Target, a protein IMPACT homolog from Crassostrea (possibly a single domain of it): MYITGKSVEDNGNRFIGHATTAISYKQIRKSIVEVMRKEGVPSATHNVYAFRFQGQDGTIHEGSDDDGEYGAGRHLLKSLTDHEINNVLVIVSRWFSGNKLGPRRFTHISEVGLSAAKKLANNGLRKCIVLIPQ

Starting binder, a nanobody (VHH) of 121 residues: QVQLQESGGGLEQPGGSLRLSCATSGVISGLKEVGWYRQAPGKQRELVATFSSDGIINYADFVEGRFTISRDNAKNTVYLQMNGLRPEDTAVYYCHAEESFPGSTPTYYYWGQGTQVTVSS

Residues are numbered sequentially along each chain, without an antibody numbering scheme. All structures and binding outcomes here were computed, and none was measured in an experiment.

The site centred on a strand of the target running from Gly58 to Asp65. Around it lay loop residue Asp57, strand residues Tyr49 and Phe51, and helical residues Tyr25, Arg74 and Leu77.

The starting binder laid its CDR3 loop along that strand, with Thr107 and Tyr109 making backbone hydrogen bonds to target Ser64 and Glu62. Framework residues Trp111 and Gln113 continued the contact toward target Ile60 and Asp57. Each variant was built from and compared with the reference, meaning the best design up to that point. Replacements always refer to the binder.

## Variant 1

With Glu98Asp, Pro106Asn and Tyr109Phe, all in CDR3, the predicted interface was far less stable. No reliable binding geometry emerged. In the reference, Glu98 formed a salt bridge with target Arg74, Pro106 rested on target Asp65, and Tyr109 lay against target Glu62, Gly63, Arg74 and Leu77 while hydrogen bonding to Ser64. A shorter acid, a more flexible backbone or a missing hydroxyl could each have contributed.

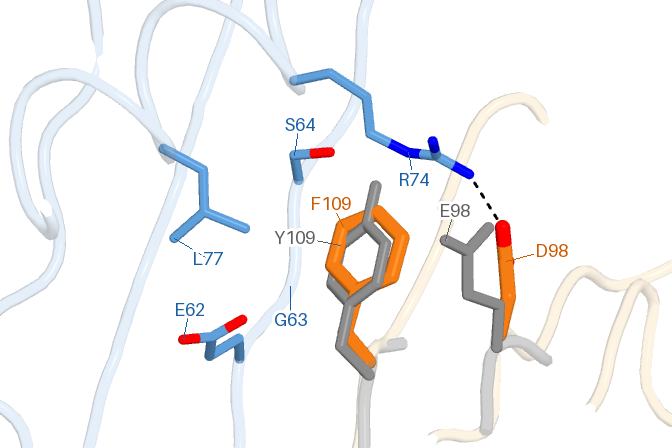
Tyr109Phe and Glu98Asp near target Glu62, Ser64, Arg74 and Leu77, with old side chains gray, new ones orange and target residues blue. These views use one predicted model apiece and draw its polar contacts as dashes; the text follows the consensus of the predictions, so the two can differ.

## Variant 2

The prediction placed Ile56Arg with Pro106Val above the reference. Position 56, in CDR2, had no lasting target contact with either residue. Val106 only grazed target Tyr49, Ser64 and Asp65, and binder Gln113 lost its contacts with target Asp57 and Thr59. These contacts hardly explained the gain, though valine suits an extended backbone and may have helped the strand pairing. Both replacements were carried forward.

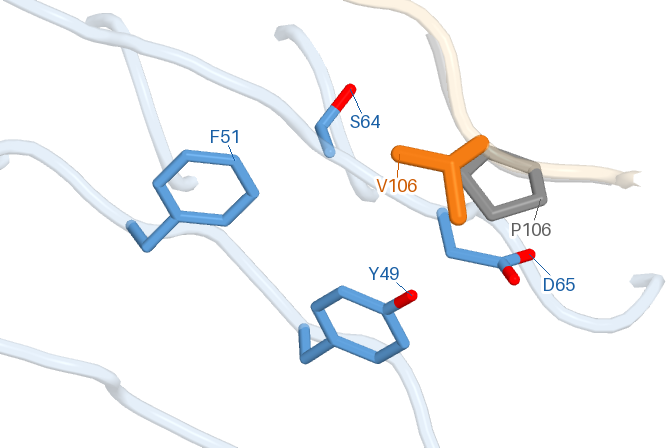
Pro106Val beside target Tyr49, Phe51, Ser64 and Asp65.

## Variant 3

For Glu33Leu in CDR1 with Arg56Thr in CDR2, predicted binding held roughly steady. Neither position engaged the target consistently before or after, which probably explained why both could lose their charge. The reference was unchanged.

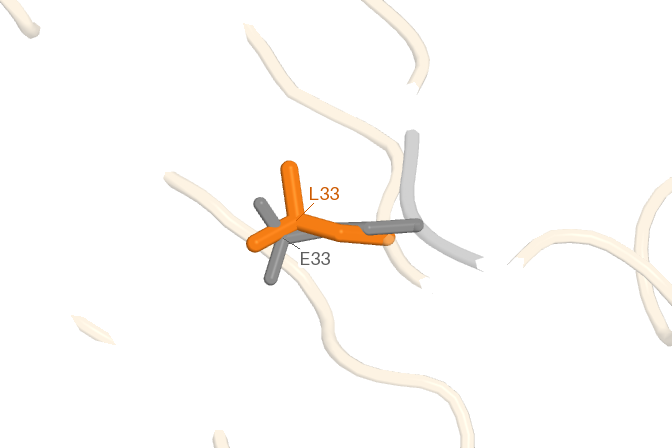
Glu33Leu, with no target residue close enough to draw.

## Variant 4

Val106Phe and Tyr109Phe came next, and predicted affinity worsened. Phe106 reached much further than valine, lying against target Ile32, Tyr49, Phe51 and Gly63 to Asp65. Phe109 kept the backbone pairing with target Glu62 and most of the packing, but lost the hydrogen bond to target Ser64. Either the missing hydroxyl or the bulk at 106 may have been responsible. Broader contact did not guarantee a better design.

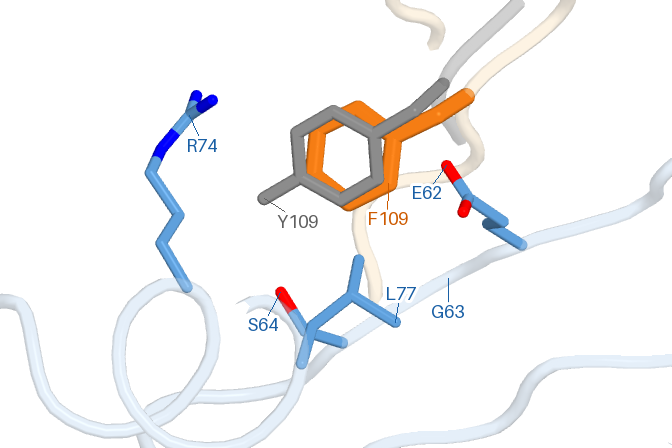
Tyr109Phe among target Glu62, Gly63, Ser64, Arg74 and Leu77.

## Variant 5

Tyr109Gln alone was predicted to make the binder bind far worse, and left it without a dependable placement. Glutamine can form hydrogen bonds, but it lacks the broad ring that had covered target Gly63 and reached Arg74 and Leu77. Glycine leaves room for a flat group to sit close to a strand, so the ring was probably an anchor.

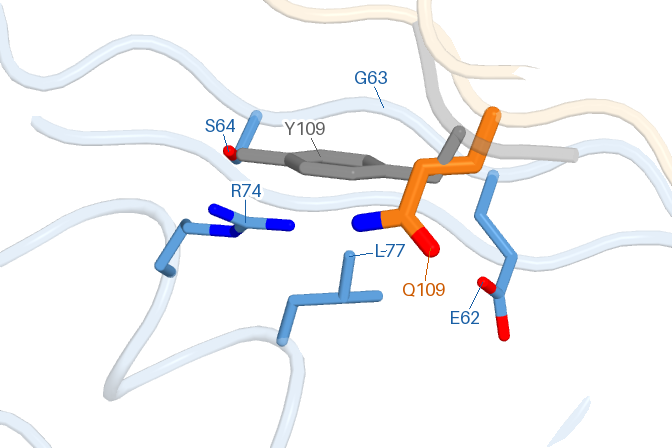
Tyr109Gln beside target Glu62, Gly63, Ser64, Arg74 and Leu77.

## Variant 6

Given Thr107Pro and Tyr108Trp, the binder was expected to bind far less strongly. Its position on the target became uncertain. Thr107 had paired its backbone with target Ser64, and proline has no amide hydrogen to donate in such a pairing. Tryptophan may also have been too large for the place Tyr108 occupied against target Tyr25 and Phe51. The two effects could not be separated.

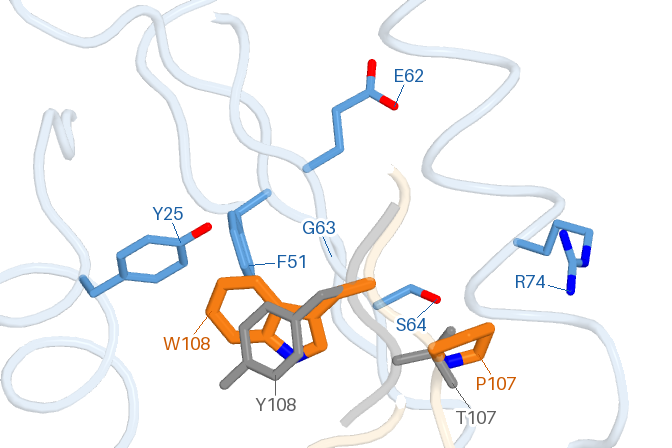
Tyr108Trp and Thr107Pro laid onto the earlier design's pose, near target Tyr25, Phe51 and Ser64.

## Variant 7

After Glu98Asp and Thr107Ser, the modelled interface was about as stable as before. Asp98 still formed the salt bridge with target Arg74, and Ser107 kept the backbone bond to target Ser64, which needs no particular side chain. This made Glu98Asp a less likely cause of the loss in variant 1. The reference stayed in place.

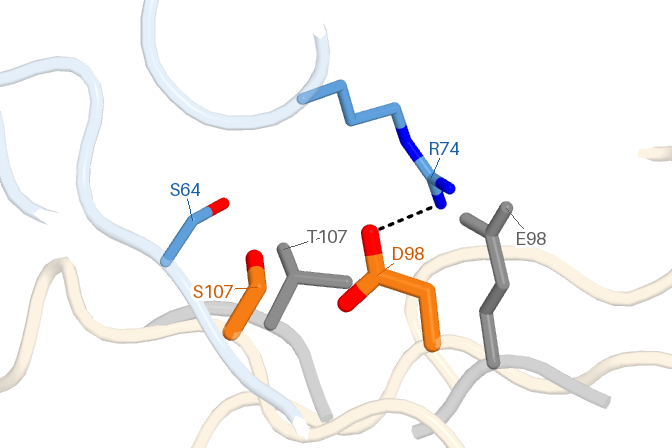
Thr107Ser and Glu98Asp with target Ser64 and Arg74.

## Variant 8

Thr105Asn with Thr107Ser fell far below the reference in the prediction, and no trustworthy complex was obtained. Thr105 had hydrogen bonded to target Asp65. Since Ser107 had just been tolerated, suspicion fell on Asn105, whose longer amide may not have reproduced the geometry of the threonine hydroxyl.

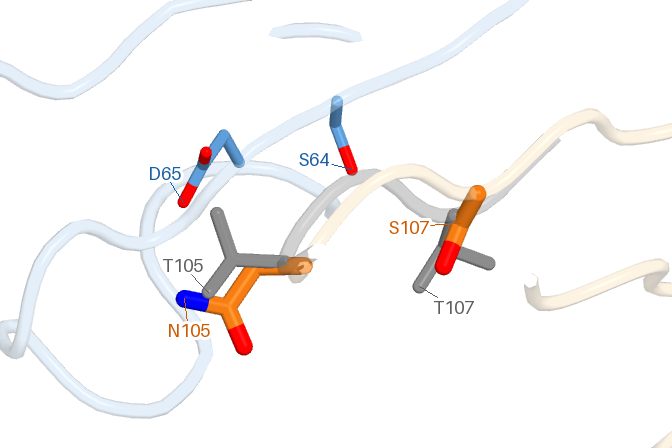
Thr105Asn and Thr107Ser laid onto the earlier design's pose, beside target Ser64 and Asp65.

## Variant 9

With Tyr108Thr and Tyr109His, predicted binding deteriorated sharply. The binder found no convincing position. Threonine was probably too short to span target Tyr25 and Phe51, and histidine offered a smaller, more polar ring toward target Arg74 and Leu77. Either change could have undermined the packing along the strand.

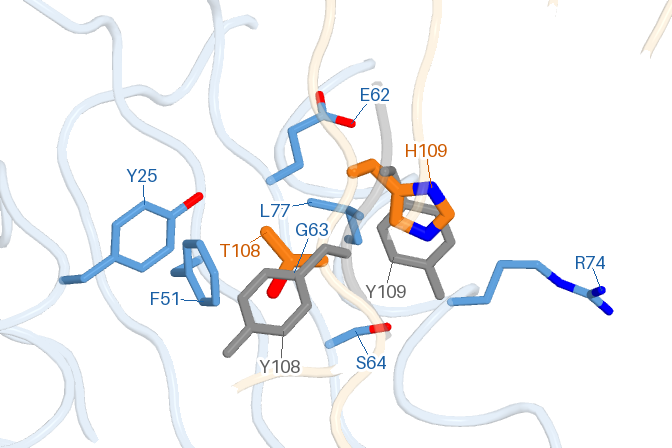
Tyr109His and Tyr108Thr near target Tyr25, Phe51, Gly63, Arg74 and Leu77.

## Variant 10

Val106Met was tried alone, and predicted affinity improved. Where valine had made only glancing contacts, methionine settled against target Phe51, Ser64 and Asp65. Its long, flexible side chain plausibly let it reach the Phe51 ring without crowding the strand. This variant became the reference.

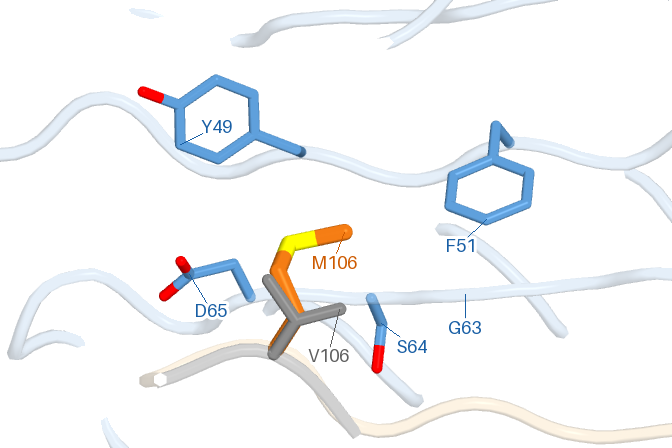
Val106Met beside target Tyr49, Phe51, Ser64 and Asp65.

## Variant 11

Tyr108Leu made little difference to predicted binding. Leucine lay against target Tyr25 and Phe51, as tyrosine had. Elsewhere in CDR3, Phe101 gained packing on target Tyr25 and Arg29, and Pro102 a backbone hydrogen bond to that arginine. An aromatic ring thus seemed dispensable at 108, although the new contacts may have offset some loss. Tyr108 was retained.

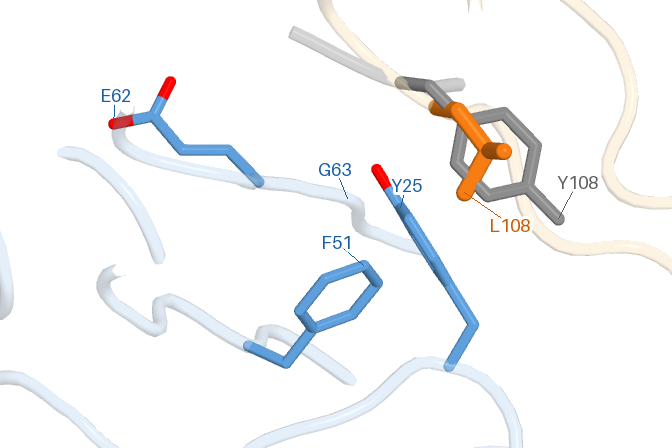
Tyr108Leu near target Tyr25, Phe51, Glu62 and Gly63.

## Variant 12

Carrying Ser29Asp in CDR1, the binder was expected to bind less strongly. Neither residue made a persistent target contact, so the contacts offered no explanation. The added negative charge might have altered the loop or acted at a distance on the target's acidic strand.

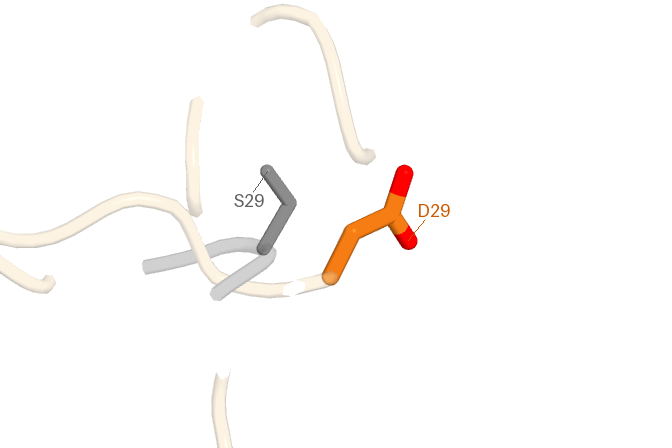
Ser29Asp, with no target residue near enough to be shown.

## Variant 13

Ser52Ala, Glu99Gln and Met106Val together gave a more stable predicted interface. Positions 52 (CDR2) and 99 (CDR3) had no regular target contact, and Val106 packed only on target Asp65. Binder Glu98 also lost its salt bridge to target Arg74, and Tyr109 its packing on target Gly63.

The contacts did not account for the gain. However, this design differed from variant 2 only by Ala52 and Gln99, which pointed to that pair, perhaps acting through loop shape or reduced negative charge. It became the reference.

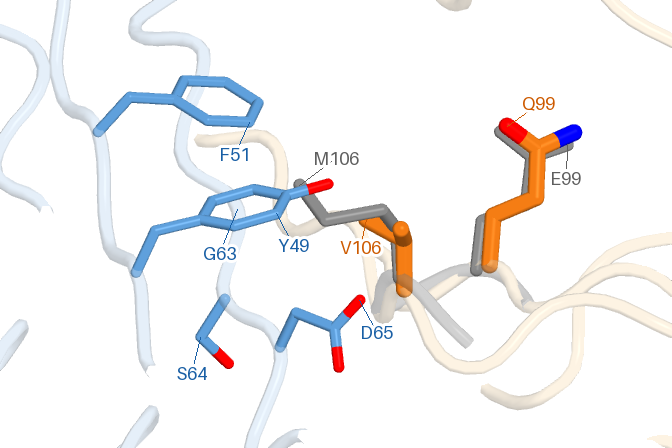
Met106Val and Glu99Gln, with target Tyr49, Phe51, Ser64 and Asp65.

## Variant 14

The prediction put Thr105Asn with Tyr108Phe far below the reference, with no well-defined binding mode. Phenylalanine kept the kind of ring that had met target Tyr25 and Phe51, and even leucine had served there. Asn105, shared with variant 8, was the likelier cause, presumably by disturbing the hydrogen bond to target Asp65. It was never tested alone.

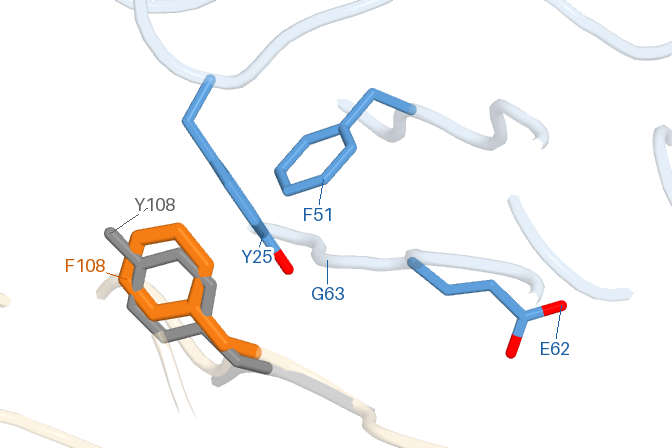
Tyr108Phe near target Tyr25, Phe51, Glu62 and Gly63.

## Variant 15

For Leu31Phe with Val106Thr, predicted binding improved. Position 31, in CDR1, made no sustained target contact with either residue. Threonine has nearly the shape of valine but carries a hydroxyl. Where valine had merely packed on target Asp65, Thr106 hydrogen bonded to target Tyr49 and Asp65, packed on Tyr49 and added a backbone hydrogen bond to Asp65. That polar fit was a plausible source of the gain, though Phe31 may have contributed. Both were carried forward.

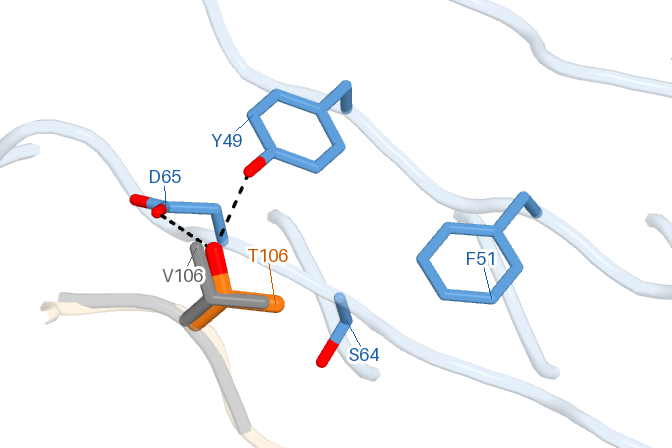
Val106Thr beside target Tyr49, Phe51, Ser64 and Asp65.

## Variant 16

Ser29Asp, Gln99Glu and Thr106Lys were combined, and predicted affinity dropped steeply. Lys106 packed on target Asp65 and formed a salt bridge with it, but gave up threonine's hydrogen bonds and its contact with target Tyr49. Positions 29 and 99 remained without steady contacts. Asp29 had already been unfavorable alone and Glu99 restored another negative charge, so lysine could not be assigned the whole loss.

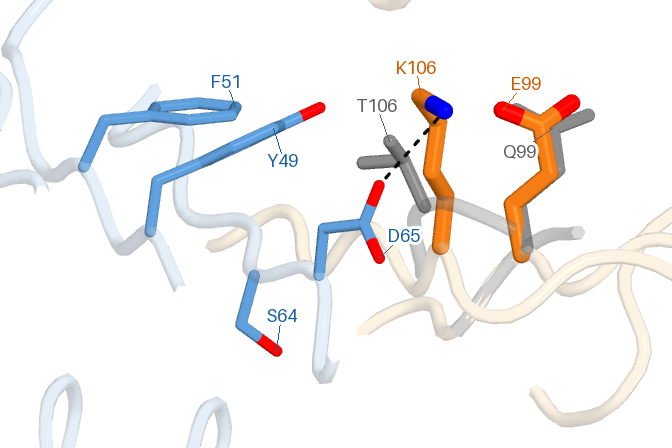
Thr106Lys and Gln99Glu, with target Tyr49, Phe51, Ser64 and Asp65.

## Variant 17

Gly30Ser in CDR1 and Asn58Lys in CDR2 left the binder predicted to bind much as before. Neither position held a target contact before or after. Adding positive charge away from the interface brought no evident benefit here, and the reference was kept.

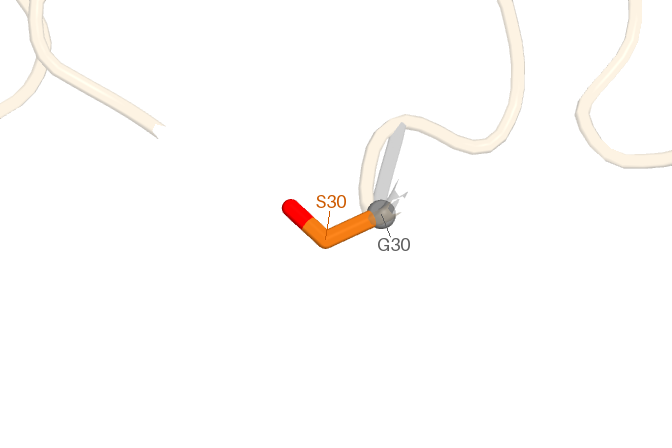
Gly30Ser, with no target residue within drawing range.

## Variant 18

With Tyr108Ile and Tyr110Arg, the binder was expected to bind far less strongly. Ile108 kept contact with target Tyr25 but lost Phe51, perhaps because it branches closer to the backbone than leucine. Tyr110 had rested on target His61, whereas Arg110 packed on and hydrogen bonded to both His61 and Tyr25. Binder Gln1 also gained contact with target Phe53. The additions apparently did not make up for the lost packing, though neither replacement was isolated.

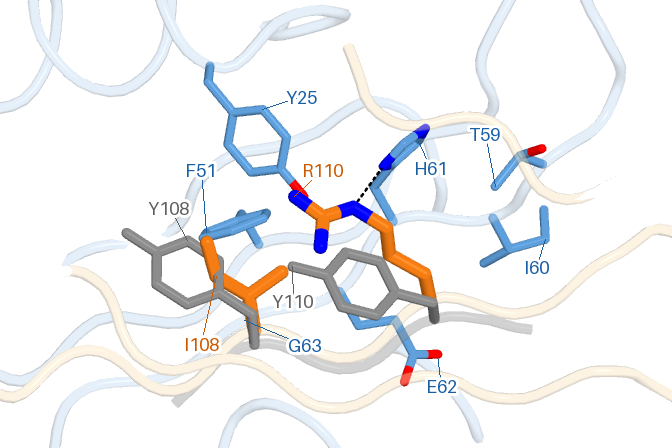
Tyr110Arg and Tyr108Ile near target Tyr25, Phe51 and His61.

## The resulting design

The best design overall was variant 15: QVQLQESGGGLEQPGGSLRLSCATSGVISGFKEVGWYRQAPGKQRELVATFASDGRINYADFVEGRFTISRDNAKNTVYLQMNGLRPEDTAVYYCHAEQSFPGSTTTYYYWGQGTQVTVSS

It differed from the start by Leu31Phe, Ser52Ala, Ile56Arg, Glu99Gln and Pro106Thr. It was predicted to bind far better, with a confidently modelled interface. Of these five positions, only 106 contacted the target directly.

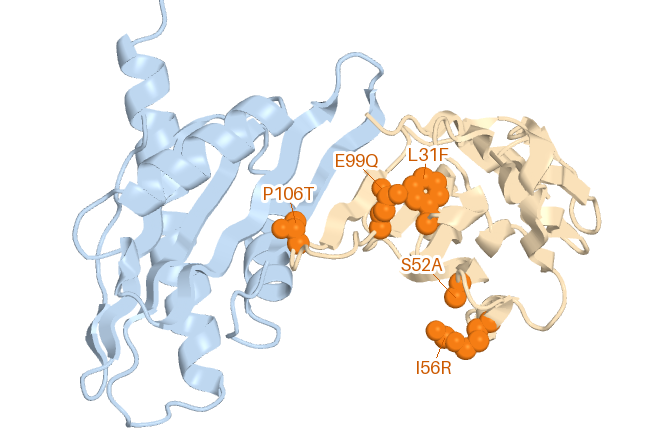
The final complex, with the target pale blue, the binder pale orange and side chains that differ from the start as orange spheres.

## What the target wanted

The predictions favored an extended binder segment paired with the target's strand, with backbone bonds from Thr107 to Ser64, Tyr109 to Glu62 and Trp111 to Ile60. Position 107 accepted threonine or serine, while proline was a poor prospect.

At one end, small hydroxyl side chains suited the target's polar groups: Thr105 for Asp65, and Thr106 for Tyr49 and Asp65. Methionine at 106 was a hydrophobic alternative that outperformed valine. In the middle, tyrosine or leucine at 108 covered target Tyr25 and Phe51, and Tyr109 covered target Gly63, Arg74 and Leu77. Every variant that replaced Tyr109 lost ground. Further along, Tyr110 rested on target His61, and Trp111, never varied, packed on target Ile60 and hydrogen bonded to Glu62.

The predictions argued directly against Gln109 and Asp29. Asn105, Phe or Lys at 106, Trp, Thr or Ile at 108, and Arg110 were suspect, though seen only in combinations. Salt bridges counted for less than might be expected, since the final design did without the one to target Arg74. Overall, the predictions favored intact strand pairing and well-fitted side chains over extra bulk or charge.